Target: carboxymuconolactone decarboxylase-like domain-containing protein, from Actinomycetes.

Target sequence: MRSKHGPYIDKFYPEPYKQLVEVSKTLKKIYPEVDLPESLIELVSVRVSQINGCGTCLSIHVPAARRAGVPEKKLDALPAWRMVDEYTAEEKAALQLAESLTLLDRNEGHLAARTACSVFAEEQVAALEWSIIMINAFNRISIASGHPLL

Starting minibinder sequence: RPYRRRPRSPRFRRLARELVRLAHERLDAYDASGKAGTSAAIDESVELFEMMMYYAYGDDEDEVEAAVRLLQ

None of these binders has been made or assayed, so all structures and outcomes are computed predictions.

## Round 1: Y57→L

The change is Y57→L, in the binder's second helix, and predicted affinity falls relative to the starting design. The tyrosine rests against target Y8, T56, H147, P148 and L150. Leucine keeps a hydrophobic side chain but gives up the ring and hydroxyl. This variant cannot be placed reliably on the target, so there are no new contacts to explain the loss. The starting design remains the running best.

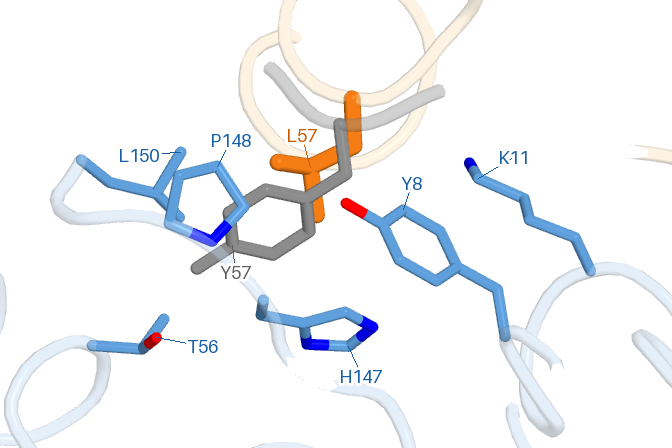
Y57→L, with the old side chain in gray, the new one in orange, and target Y8, K11, T56, H147, P148 and L150 in blue. Only one of the repeated predictions is pictured each time, with dashes for its possible hydrogen bonds; the text counts only contacts that most of the models share.

## Round 2: Y57→A

With Y57→A at the same position, predicted binding is improved, and this becomes the running best. Alanine still touches target H147 and P148, no longer reaches T56 or L150, and makes a backbone hydrogen bond to target Y8.

Elsewhere, binder Y3, V46 and F49 pick up target F12, S24 and H61 respectively, while binder M53 leaves target T56 and I60. A small side chain may let the helix settle in a way that neither tyrosine nor leucine allows.

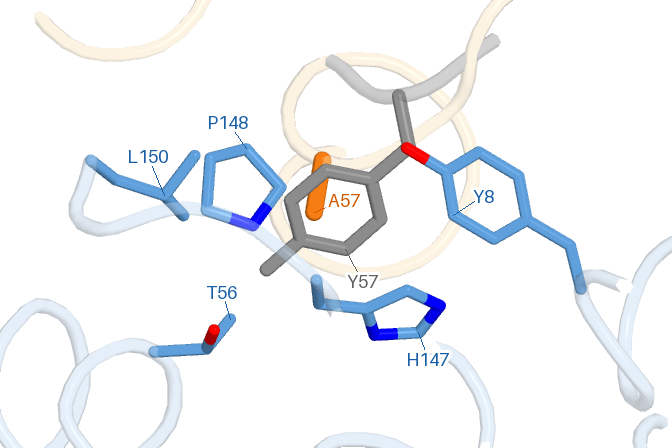
Y57→A among target Y8, T56, H147, P148 and L150.

## Round 3: Y3→D and E50→L

This round pairs Y3→D, in the N-terminal loop, with E50→L, in helix 2. Predicted binding is reduced, and neither change is kept. Binder Y3 lies against target Y8, K11 and F12, whereas the aspartate meets only target R2. Leucine retains the glutamate's contacts with target Y17 and V21 and adds F138.

Binder A57 also loses target P148, and binder E47 comes near the similarly charged target E22. Losing the loop's aromatic contacts is a plausible cost, but the two changes cannot be separated.

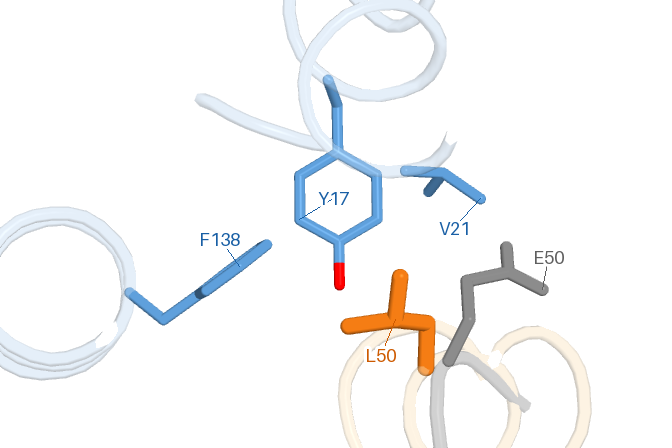
E50→L beside target Y17, V21 and F138.

## Round 4: I42→Q

I42→Q, in helix 2, leaves predicted binding essentially unchanged. Glutamine lies along target K28 and K29 just as isoleucine does. Its methylene groups can probably cover the lysines' hydrocarbon stems well enough that a branched hydrophobe is not required. The running best keeps I42.

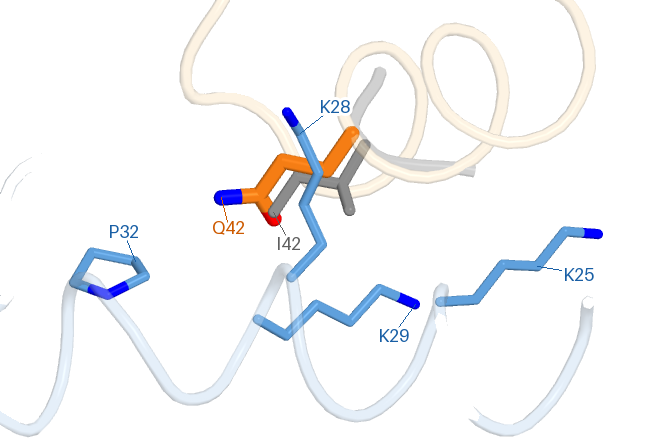
I42→Q with target K25, K28, K29 and P32.

## Round 5: D31→A

Helix 1 takes the change D31→A, and predicted affinity rises. Both side chains touch target R67, and the only added contact is a distant hydrogen bond from binder R5 to target Y8. The aspartate has no salt bridge to give up, and alanine generally favors a helix, which may help, but the local contacts do not explain the gain. A31 joins A57 in the running best.

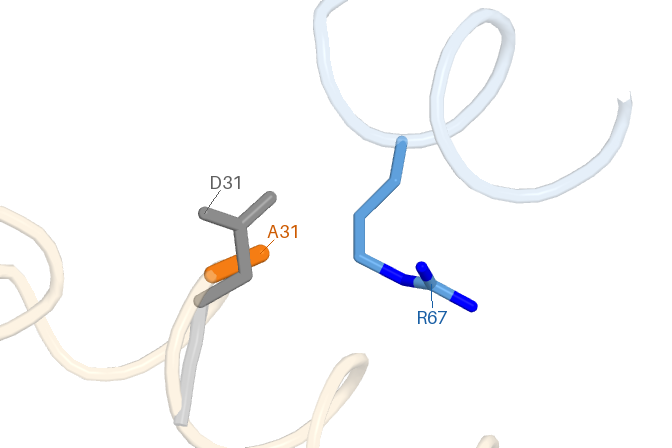
D31→A next to target R67.

## Round 6: E47→L and A57→D

E47→L and A57→D go into helix 2 together, and predicted affinity falls sharply. Binder E47 forms a salt bridge with target K25, while leucine finds no lasting partner. At position 57, aspartate hydrogen-bonds to target T56 and touches H147 and L150, but lacks alanine's links to target Y8 and P148.

Breaking the salt bridge and crowding a charge into a site that suits alanine could both be costly, and their shares are unknown. Both changes are discarded.

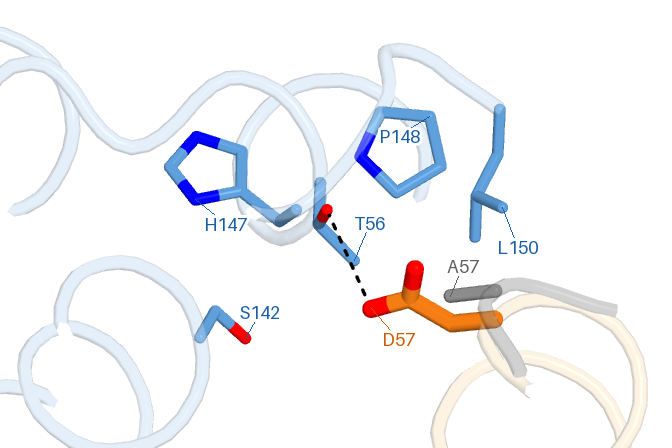
A57→D among target T56, S142, H147, P148 and L150.

## Round 7: F49→D and E50→H

Two neighbors in helix 2 change, F49→D and E50→H. Predicted binding is improved, and both enter the running best. Histidine keeps the glutamate's contacts with target Y17 and V21, adds a hydrogen bond to Y17 and reaches F138. Aspartate holds only target I60, where phenylalanine also covers H61 and A64.

The gain comes even though binder A57 loses target P148 and its backbone bond to target Y8. A ring that can hydrogen-bond seems well suited to the target's aromatic patch, though neither change is tried alone.

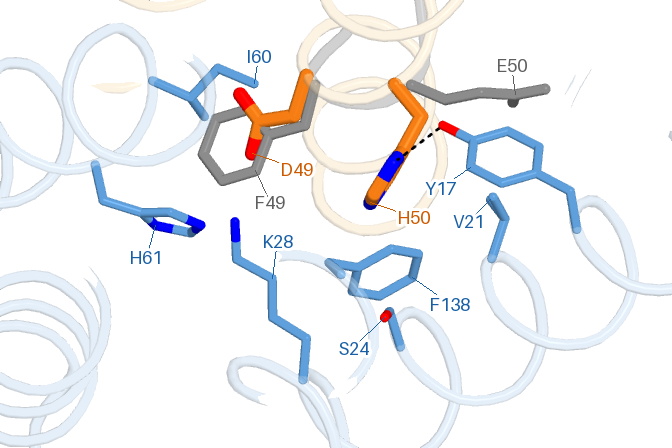
E50→H and F49→D with target Y17, V21, S24, K28, I60, H61 and F138.

## Round 8: S39→Q and M52→F

With S39→Q and M52→F, both in helix 2, predicted binding is greatly reduced. The serine's hydrogen bond to target K29 gives way to a simple contact. Methionine only grazes target I60 and L150, and phenylalanine sits against both.

Meanwhile binder I42 loses target K29, and binder D43 loses its contact with target K25. The missing hydrogen bond, or a rigid ring shifting the helix, may loosen the hold on these lysines. The running best keeps S39 and M52.

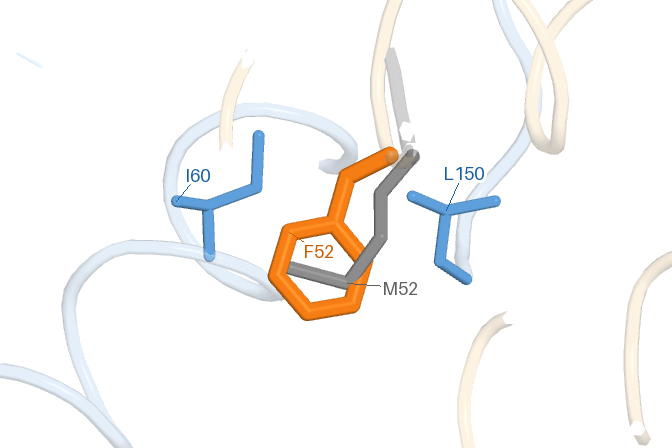
M52→F beside target I60 and L150.

## Round 9: D43→W

The single change D43→W, in helix 2, brings a steep fall in predicted affinity. Aspartate touches target K25 and forms a salt bridge with K29, and tryptophan retains only the K25 contact. Binder S39 and I42 also lose their hold on target K29, which suggests that the charge pair anchors this end of the helix. D43 stays.

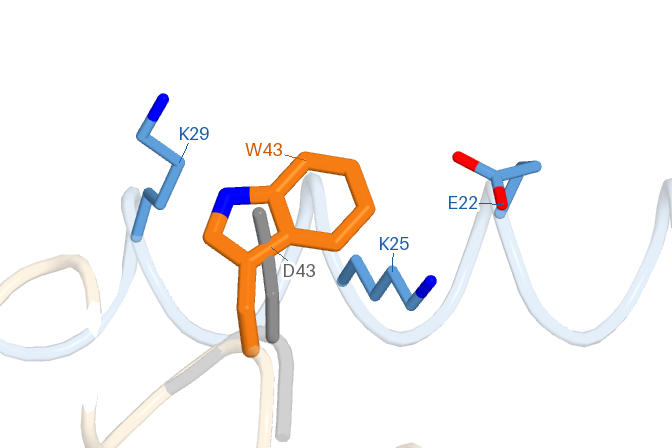
D43→W near target E22, K25 and K29.

## Round 10: L27→S

After L27→S, in helix 1, predicted affinity holds about level. Serine touches target R67 as leucine does, and binder R5 and M52 gain contacts with target S3 and I60 respectively. Leucine's hydrophobic bulk appears to add little beside this arginine. The change is not carried forward.

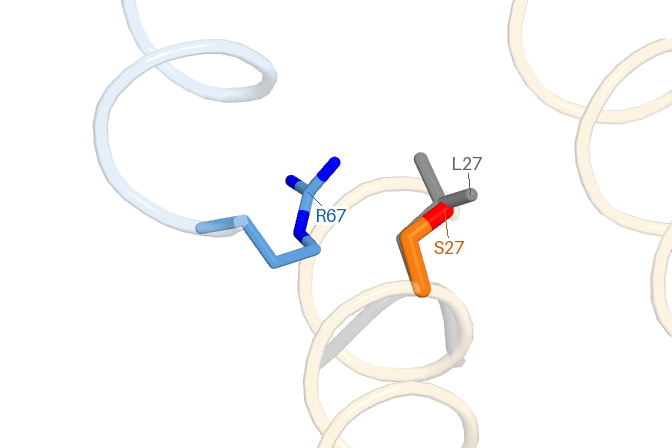
L27→S alongside target R67.

## Round 11: R5→F and A57→S

R5→F in the N-terminal loop comes with A57→S in helix 2, and predicted binding is about the same. Arginine lies against target H5 and Y8 and hydrogen-bonds to the target backbone at G6 and S145. Phenylanine instead meets target S3 and K4. Serine, still small, keeps alanine's contact with target H147 and adds a hydrogen bond to it.

Both changes may be tolerated, or one may offset the other. The running best stands.

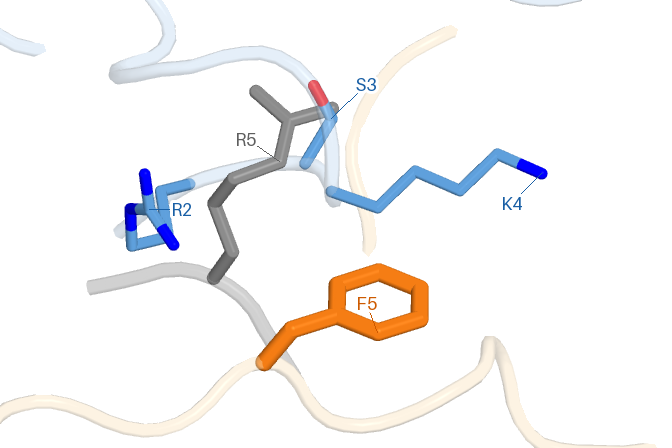
R5→F near target R2, S3 and K4, with the old binder laid onto the new pose.

## Round 12: D28→E

D28→E lengthens an acidic side chain in helix 1, with no appreciable effect on predicted affinity. The aspartate forms a salt bridge with target R67, whereas glutamate only leans on it. That particular bridge seems dispensable, at least while a negative charge remains nearby. D28 is retained.

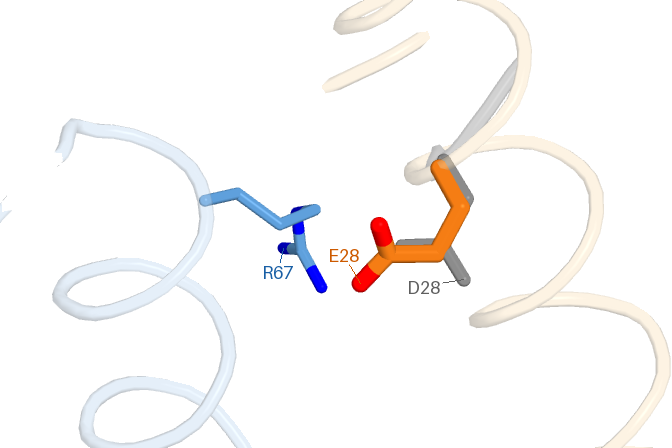
D28→E next to target R67.

## Round 13: H24→R

The change is H24→R, also in helix 1, and predicted binding is effectively unchanged. Histidine touches target P63 and hydrogen-bonds to R67, while arginine bonds to the target backbone at S59. Binder M52 and M53 gain target I60, and M53 leaves target Y17 and F138. This looks like an even exchange of contacts, and the running best keeps H24.

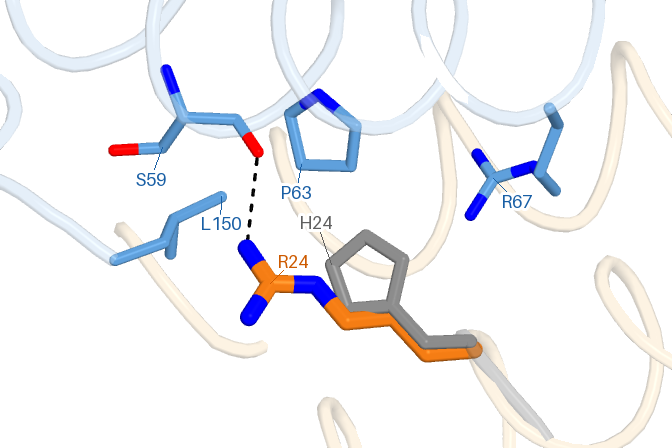
H24→R with target S59, P63, R67 and L150.

## Round 14: A31→Q and V46→A

When A31→Q in helix 1 is combined with V46→A in helix 2, predicted affinity falls. Position 31 touches target R67 either way. Valine spans target S24 and K25, but alanine reaches only K25.

Binder H50 loses target F138 and binder D43 loses target K25, although binder D49 gains a salt bridge with target K28. Thinner packing at 46 may be responsible, but giving up the alanine favored in round 5 could matter too. Neither change is kept.

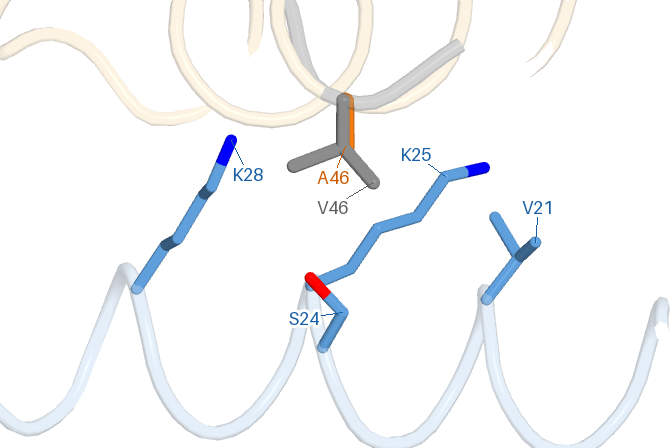
V46→A among target V21, S24, K25 and K28.

## Round 15: S45→Y

S45→Y puts a large ring on helix 2, and predicted binding is reduced. Serine only brushes target K28, whereas tyrosine rests against it. In the binder's loop, Y3 replaces P2 against target F12. These contacts do not account for the loss, though confining a flexible lysine may carry a cost. S45 stays.

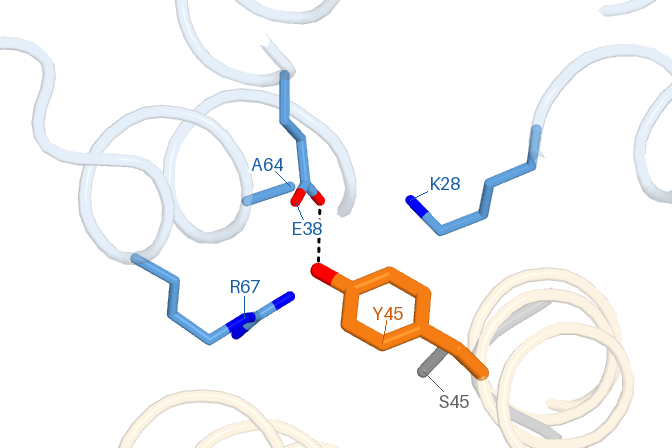
S45→Y with target K28, E38, A64 and R67.

## Round 16: R5→S and M53→F

R5→S in the loop and M53→F in helix 2 together leave predicted affinity roughly where it is. Serine gives up the arginine's contacts and its bonds to the target backbone, and only skims target F12. Phenylalanine keeps the methionine's partners, target Y17, F138, I141, S142 and H147, and adds C57 and I60. Fuller packing may compensate for a looser loop, but neither effect is isolated. The pair is not adopted.

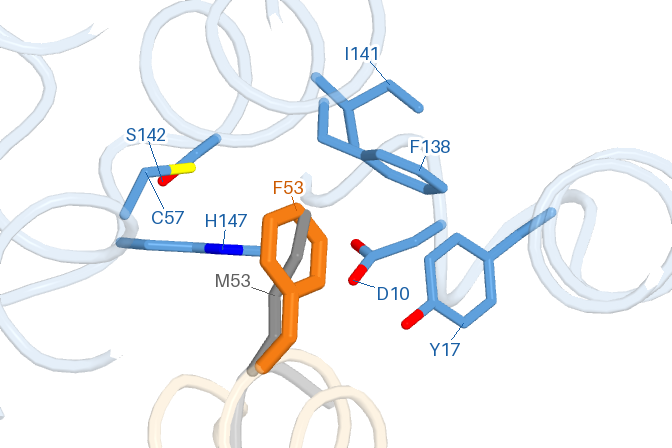
M53→F among target D10, Y17, C57, F138, I141, S142 and H147.

## The final design

The best design overall comes from round 7 and carries D31→A, F49→D, E50→H and Y57→A. Its predicted binding is greatly improved over the start, and its interface is modelled with confidence.

Final sequence: RPYRRRPRSPRFRRLARELVRLAHERLDAYAASGKAGTSAAIDESVELDHMMMYYAAGDDEDEVEAAVRLLQ

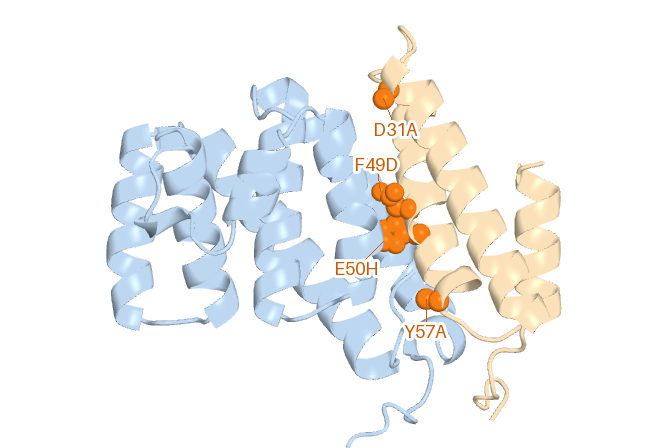
The whole final complex, with the target in pale blue, the binder in pale orange, and side chains that differ from the start as orange spheres.

## What the target wants

The predictions favor an interface carried by binder helix 2. At one end, the target's K25 and K29 are met by acids and a short hydrogen-bonding side chain. Binder D43 has the clearest support, while S39, V46 and E47 are each replaced only within pairs that fare worse. Further along, binder H50 offers target Y17 and F138 a polar ring, favored together with D49. Binder M53 fills the adjoining, largely hydrophobic patch, and Y54, never varied, lies against target D10, K11 and Y17.

At binder position 57, beside target H147, the predictions favor a small, uncharged residue, with alanine ahead of tyrosine and leucine. Alanine is also preferred at 31. Binder positions 24, 27 and 28, around target R67, tolerate the replacements tried, as does 42.

The predictions argue against trading the acid at 43 for bulk, or placing a large ring at 45. Less certainly, because the changes come in pairs, they disfavor aspartate at 3 or 57, alanine at 46 and phenylalanine at 52. Extra contact from a larger side chain does not by itself raise predicted affinity.